Client: A phenylalanine stands out at this site, its ring set among polar side chains. The target is a glutamine amidotransferase domain-containing protein from Bacteroidota, and the binder is a 63-residue helical minibinder.

Target sequence: MRILLLDNIDSFTYNIFHYLEALGADVLVVDNQAIEPESLKAFDALVISPGPGLPQEAGKLMEVLAIAVSEKIPTLGVCLGMQAIAEYFGGRIFNQPEVKHGQQTTITHTNESILFKGIPAQFQVGLYHSWAVDENLPSELIATAFSEDDIMMALEHNSLPVYGVQFHPESILSEYGKELFGNFLRQIRV

Starting binder: MDELEQLIEDLMEYLEEKGNEEKFGEALYIYDAVMVFIVPGIPQPEAFVKRIRSHIQKIIDEL

Here is the predicted structure of the unmutated complex.
């Protein structure tokens, strides 16, 4: 299966690449300014890396996401990528009053998301974000995990194979990262 | 890659000593990426190494 990894110029981009390749995916890394958005149509899935700033400022990220949605291409957004998915569908993001950098937190997953299949209901993940997705989601999106502080940690589309996580499954601080990526890859038609 | 690991560790120690919590958090993010990815005796991809050097330098430049 061929994966487009949209690179938002992040330190973790190649860690995500490594996990996806270790799971047997054929991955092409393209930065968010060099990408030809229509080229996504030649791929089986989109993975969106973390990155600095806001989704609207991340090169062609929102254009690529629009094509993924219109073509119903399986999509996983990590950190910035989750925020982009939320904003695309009309959700909002906010700056957290207190930010914890490089700390583990326990998350609880809900709504029986396929992304968390075979993963315990509660597990620890690494957090590095200052922005979070507002709890008032558009009707197309379903929250699928929360932190102990009630911050949304995952969401998915109610009918399209589009998933977002706020935490970093690729981080040394996160449990079950390989399993989570594996669950996403199993959604992709070969 | 041992050079990058040592560099980021030294930077984190310096930032912690100075109490620069914001830059320490930025450096810790880079440290996480380096530690998960390093497998002793296996060369790292050039693109990864270049990316990490650039991000470390950005922290240093902003001090």
């Amino acid at each position: 299966m061929r994966i487009l990894l949209l690179d938002n110029i992040d330190s973790f981009t190649y860690n995500i690449f490594h996990y996806l390749e270790a799971l047997g995916a054929d991955v092409l890394v393209v930065d968010n300014q060099a990408i030809e958005p229509e080229s996504l149509k030649a791929f089986d899935a989109l993975v969106i890396s973390p990155g600095p700033g806001l989704p609207q400022e991340a090169g062609k990220l929102m254009e690529v996401l629009a094509i993924a949605v219109s073509e119903k291409i399986p999509t996983l957004g990590v950190c910035l990528g989750m925020q982009a998915i939320a904003e695309y569908f009309g959700g909002r993001i906010f700056n957290q009053p207190e930010v914890k950098h490089g700390q583990q937190t326990t998350i609880t997953h809900t709504n029986e998301s396929i992304l968390f299949k075979g993963i315990p209901a509660q597990f620890q993940v690494g957090l590095y974000h200052s922005w979070a997705v507002d709890e008032n989601l558009p009707s197309e999106l379903i929250a699928t995990a929360f932190s102990e502080d009630d911050i949304m940690m995952a969401l998915e589309h109610n009918s399209l194979p589009v998933y977002g996580v706020q935490f970093h499954p690729e981080s040394i601080l996160s449990e079950y990262g390989k399993e989570l990526f594996g669950n996403f890859l199993r959604q992709i038609r070969v | 890659m041992d050079e990058l690991e040592q560099l980021i560790e030294d930077l984190m120690e310096y930032l912690e000593e100075k109490g620069n919590e914001e830059k320490f958090g930025e450096a810790l993010y880079i440290y996480d990426a380096v530690m998960v990815f390093i497998v002793p005796g296996i060369p790292q991809p050039e693109a990864f190494v270049k990316r990490i050097r650039s991000h470390i330098q950005k922290i240093i430049d902003e001090l």

How do they meet?

Consultant: Every structure and outcome here reflects a computed view of the interface rather than a laboratory measurement. That ring is the target's F12, and Y29, D32 and A33 of the binder's second helix rest against it. The binder's third helix covers the target's stretch from D7 to Y14.

Client: What happens if the binder takes D to N at position 32, F to Y at position 37 and F to L at position 48?

Consultant: That design is predicted to bind far worse. Originally, binder D32 hydrogen-bonds to the target's Y128, S171 and I172 backbone, while both binder phenylalanines touch target Y14. No reliable placement emerges for the mutant. Losing the aspartate's charge may weaken those bonds, but the three mutations cannot be separated.

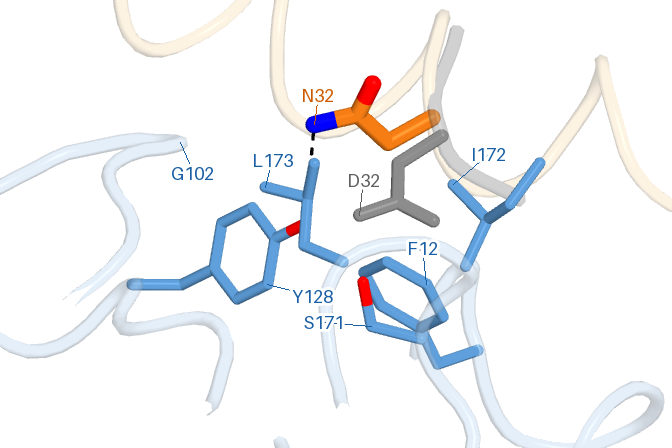
D to N at position 32, with the old side chain gray, the new one orange and target residues, including F12, Y128, S171 and I172, blue. These views use one predicted model apiece and draw its polar contacts as dashes; the text goes by what most predictions agree on, which may be fewer bonds.

Client: And V to K at position 36 with R to H at position 51?

Consultant: The pair is predicted to be very harmful, so the start remains the running best. Binder V36 lies against target S171 and I172, and binder R51 forms a salt bridge with target D7. Histidine is shorter and mostly neutral, so it probably cannot keep that bridge, although the mutant's position is too uncertain to tell.

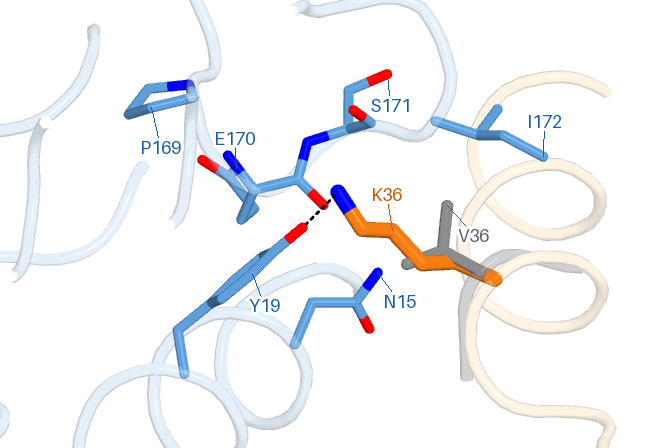
V to K at position 36, near target N15, Y19, S171 and I172.

Client: What about G to Y at position 25 and F to H at position 37?

Consultant: This design is predicted to bind better and becomes the running best. In the second helix, glycine hardly reaches target H101, whereas tyrosine rests against it. Binder H37 has no steady contact, giving up phenylalanine's hold on target Y14, N15 and H18. The added ring at position 25 may outweigh that loss, but neither mutation appears alone.

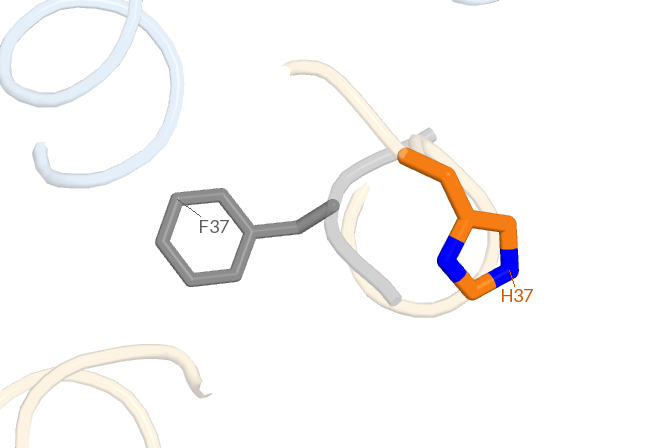
F to H at position 37, with the old binder overlaid on the new pose and no target residue near enough to draw.

Client: How does I to V at both positions 30 and 56 fare?

Consultant: It is predicted to bind worse. Position 30 only grazes target S11 either way, and position 56 has no lasting target contact. However, binder H55 stops leaning on target D10 and S11, so the smaller side chains may shift the third helix.

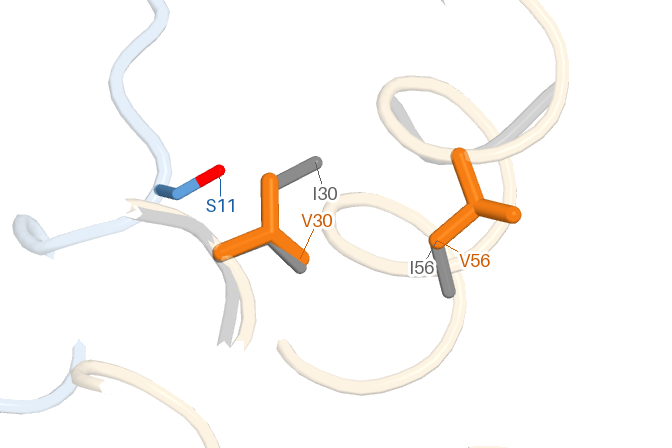
I to V at positions 30 and 56, with target S11.

Client: Suppose we take Q to V at position 44 and H to R at position 55.

Consultant: Much worse binding is predicted. Position 44, in a loop, loses its faint touch on target Y14, N15 and H18. Binder R55 keeps a hydrogen bond to target S11 and reaches the I9 backbone, but no longer nestles against S11. Binder I38 also leaves the target while V36 and H37 meet target N15. These mixed changes don't clearly explain so large a drop.

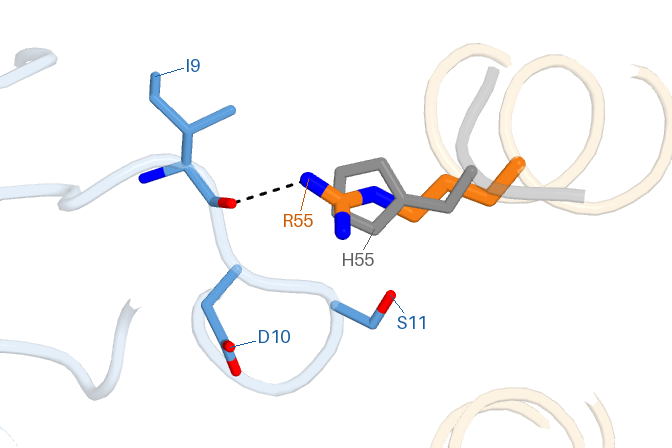
H to R at position 55, beside target I9, D10 and S11.

Client: What of E to K at position 5, I to V at position 30 and P to Q at position 40?

Consultant: Together they are predicted to be helpful, and all three join the running best. Proline has no steady contact, whereas binder Q40 lies against target Y19 and hydrogen-bonds to it. Binder V36 and V39 gain contact with target S171 and I172 respectively, while binder I38 loses its contacts. Position 5 stays off the interface and position 30 remains marginal, so glutamine is the likeliest contributor, perhaps also because it suits a helix better than proline.

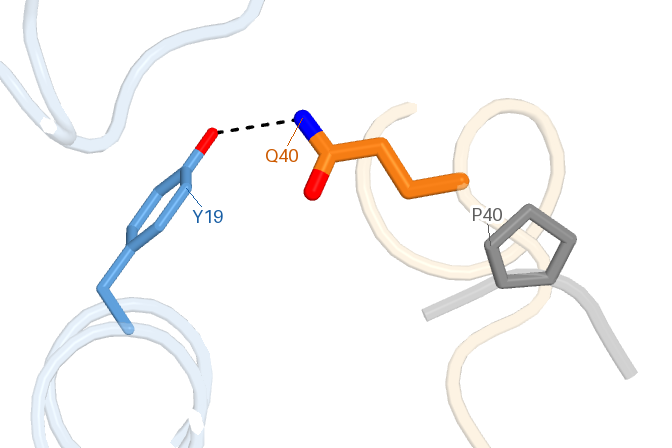
P to Q at position 40, beside target Y19, with the old binder overlaid on the new pose.

Client: And V to K at position 36 with A to L at position 47?

Consultant: That design is predicted to bind worse. Lysine keeps valine's partners and adds hydrogen bonds to target Y19 and the S171 backbone, while position 47 touches target Y14 either way. But binder Q40 loses its bond to Y19, and binder H55 loses its snug fit against target D10 and S11. New bonds can apparently come at the cost of existing ones.

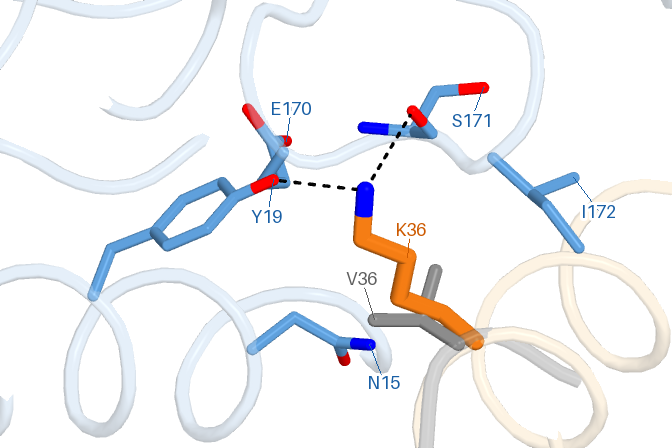
V to K at position 36, among target N15, Y19, S171 and I172.

Client: How about P to S at position 45 and H to N at position 55?

Consultant: Better binding is predicted, and both carry forward into the running best. Loop position 45 loses a glancing touch on target H18. Binder N55 keeps the hydrogen bond to target S11 but drops histidine's other contacts, including those with target I9 and D10. A compact amide may fit more easily here, though the contacts alone don't explain the gain.

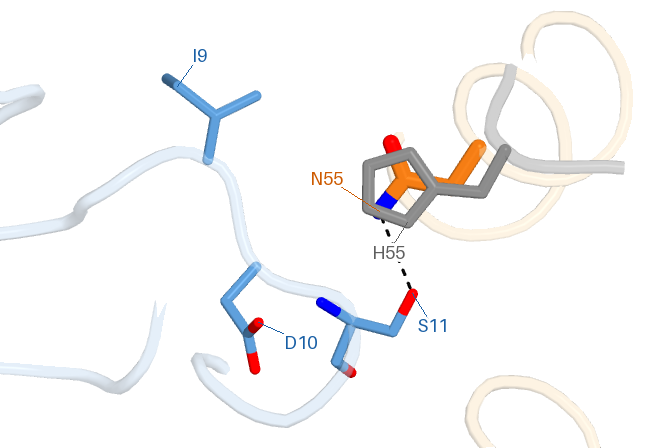
H to N at position 55, beside target I9, D10 and S11.

Client: What follows from D to R at position 32 and I to Q at position 52?

Consultant: The design is predicted to bind far worse. Arginine reaches the target's G102 backbone and still touches Y128, but loses all of aspartate's hydrogen bonds. A long, positive side chain seems ill-suited to a pocket offering hydroxyls and a backbone NH. Binder Q52 adds hydrogen bonds to target S11, which isoleucine simply rests against, without rescuing the design.

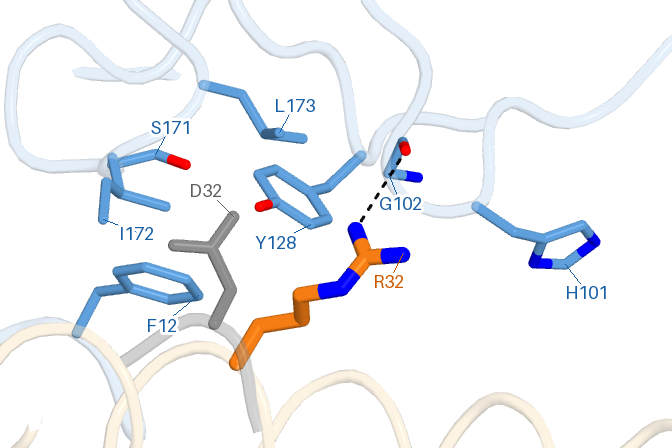
D to R at position 32, with target F12, G102, Y128, S171 and I172.

Client: Consider Y to S at position 25, M to Y at position 35 and I to L at position 42.

Consultant: That combination is predicted to be very harmful. Positions 25 and 42 still touch target H101 and H18 respectively, and binder P43 gains contact with H18. Binder Y35 presses on target I172, which methionine only brushes, while binder V39 loses that contact. Less surface at position 25 or crowding near I172 could be responsible.

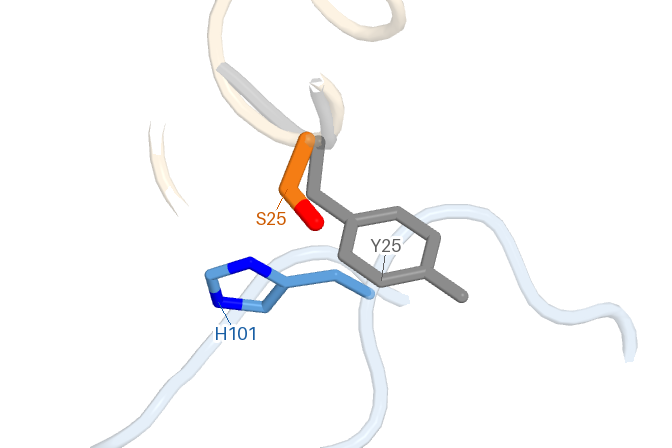
Y to S at position 25, beside target H101.

Client: What about D to S at position 32 and Q to M at position 40?

Consultant: It is predicted to bind worse. Serine still touches target F12 and Y128 but makes none of aspartate's hydrogen bonds, probably for lack of reach and charge. Methionine trades glutamine's bond to target Y19 for nonpolar contact with target I172. A new bond from binder H37 to target N15 doesn't make up the difference.

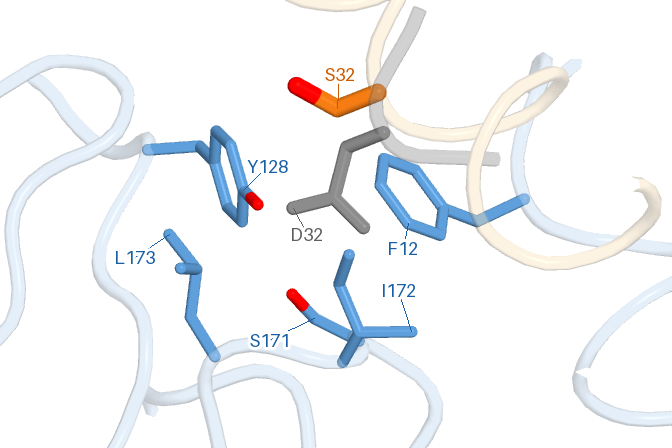
D to S at position 32, with target F12, Y128, S171 and I172.

Client: And Y to G at position 25, D to L at position 32 and Q to E at position 40?

Consultant: These mutations are predicted to be harmful together. Glutamate preserves the contacts with target Y19, and binder H37 gains a bond to target N15, but glycine scarcely reaches target H101. Leucine, shaped much like aspartate, touches target Y128 and L173, yet its side chain cannot hydrogen-bond. That suggests filling this pocket is not enough.

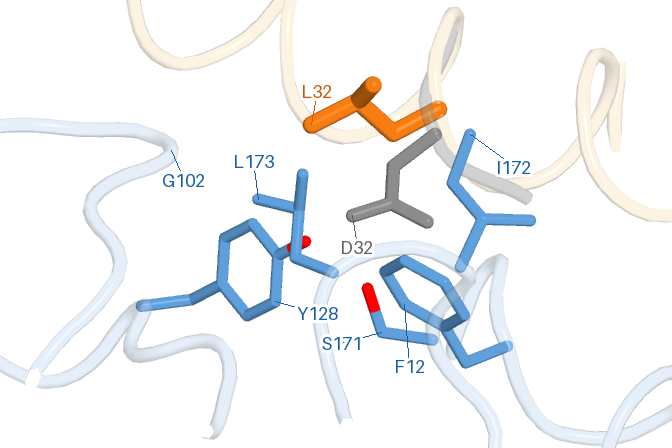
D to L at position 32, with target F12, Y128, S171, I172 and L173.

Client: How do Y to F at position 25 and R to K at position 51 compare?

Consultant: The design is predicted to bind worse than the running best. Phenylalanine still meets target H101, and lysine keeps the salt bridge with target D7. However, lysine loses arginine's contact with target I9 and its bond to the D10 backbone. Arginine's broad tip seems to offer more than charge, though the missing tyrosine hydroxyl might also matter.

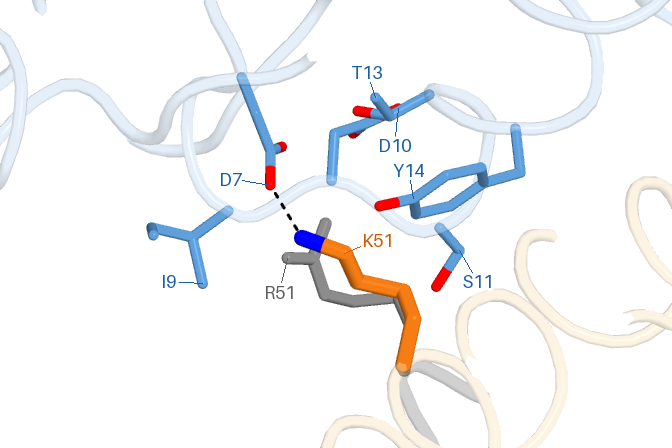
R to K at position 51, near target D7, I9, D10 and Y14.

Client: What about L to H at position 28 and I to V at position 52?

Consultant: Worse binding is predicted. Leucine skims target G102 and Y128, and histidine only G102. The shorter valine loses touch with target S11, although binder V30 gains it. Binder D32 also loses its bonds to target S171 and the I172 backbone, so mutations elsewhere can apparently unsettle that pocket.

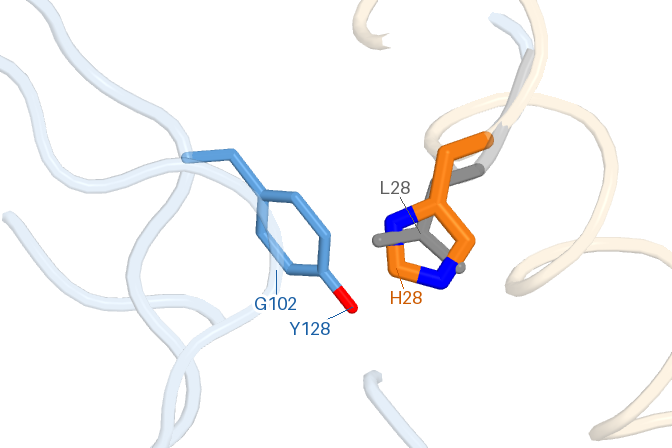
L to H at position 28, near target G102 and Y128.

Client: And V to R at position 30, V to L at position 36 and R to H at position 51?

Consultant: This design is predicted to bind far worse. Binder R30 and H51 both gain bonds to target S11, while binder I52 and N55 lose their hold on it. Leucine leaves target S171 for N15 and Y19. Histidine lacks arginine's links to target D7 and the D10 backbone, a plausible cause, though both designs containing H51 also alter position 36.

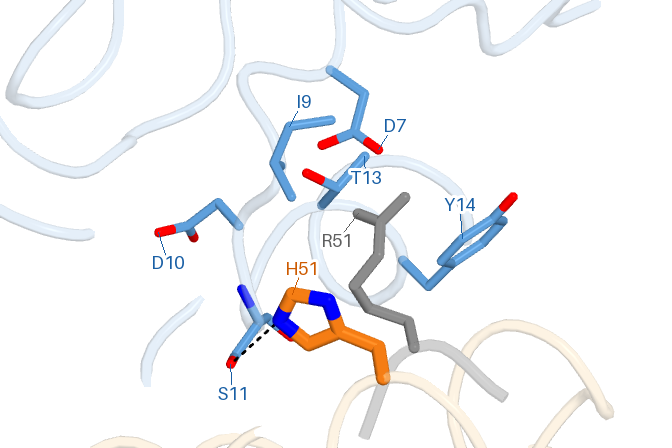
R to H at position 51, near target D7, I9, D10 and S11.

Client: Which design comes out best overall?

Consultant: The one combining E to K at position 5, G to Y at position 25, I to V at position 30, F to H at position 37, P to Q at position 40, P to S at position 45 and H to N at position 55. It is predicted to bind far better than the start, with a confidently modelled interface.

Final binder: MDELKQLIEDLMEYLEEKGNEEKFYEALYVYDAVMVHIVQGIPQSEAFVKRIRSNIQKIIDEL

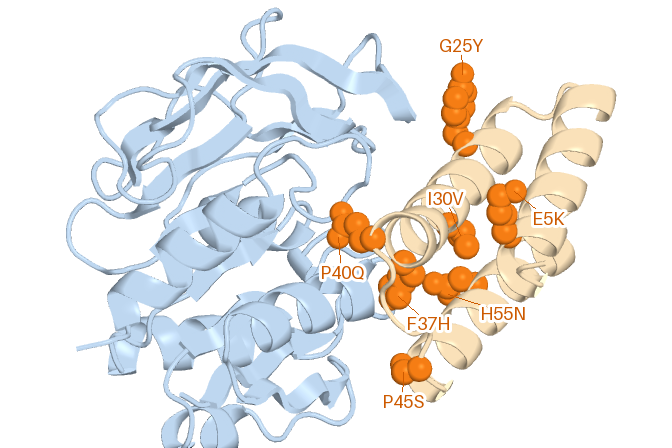
The final complex, with the target pale blue, the binder pale orange and side chains that differ from the start as orange spheres.

Client: So what does this target want from a binder?

Consultant: The predictions favor aspartate at position 32, bonded to target Y128, S171 and the I172 backbone, and arginine at position 51, linking target D7 and the D10 backbone. Binder Y29 and A33 cover target F12, though no mutation probes them, and binder A47 and F48 rest on target Y14.

Around that core, they favor tyrosine at position 25 against target H101, a compact valine at position 36 beside target I172, and glutamine at position 40 for target Y19. Target S11 is met by isoleucine at position 52 and a small amide at position 55.

Because the mutations come in groups, each preference is an inference. The predictions argue against replacing binder D32 or R51, even conservatively, shrinking positions 25 or 52, lengthening positions 36 or 55, and adding hydrogen bonds that displace existing contacts.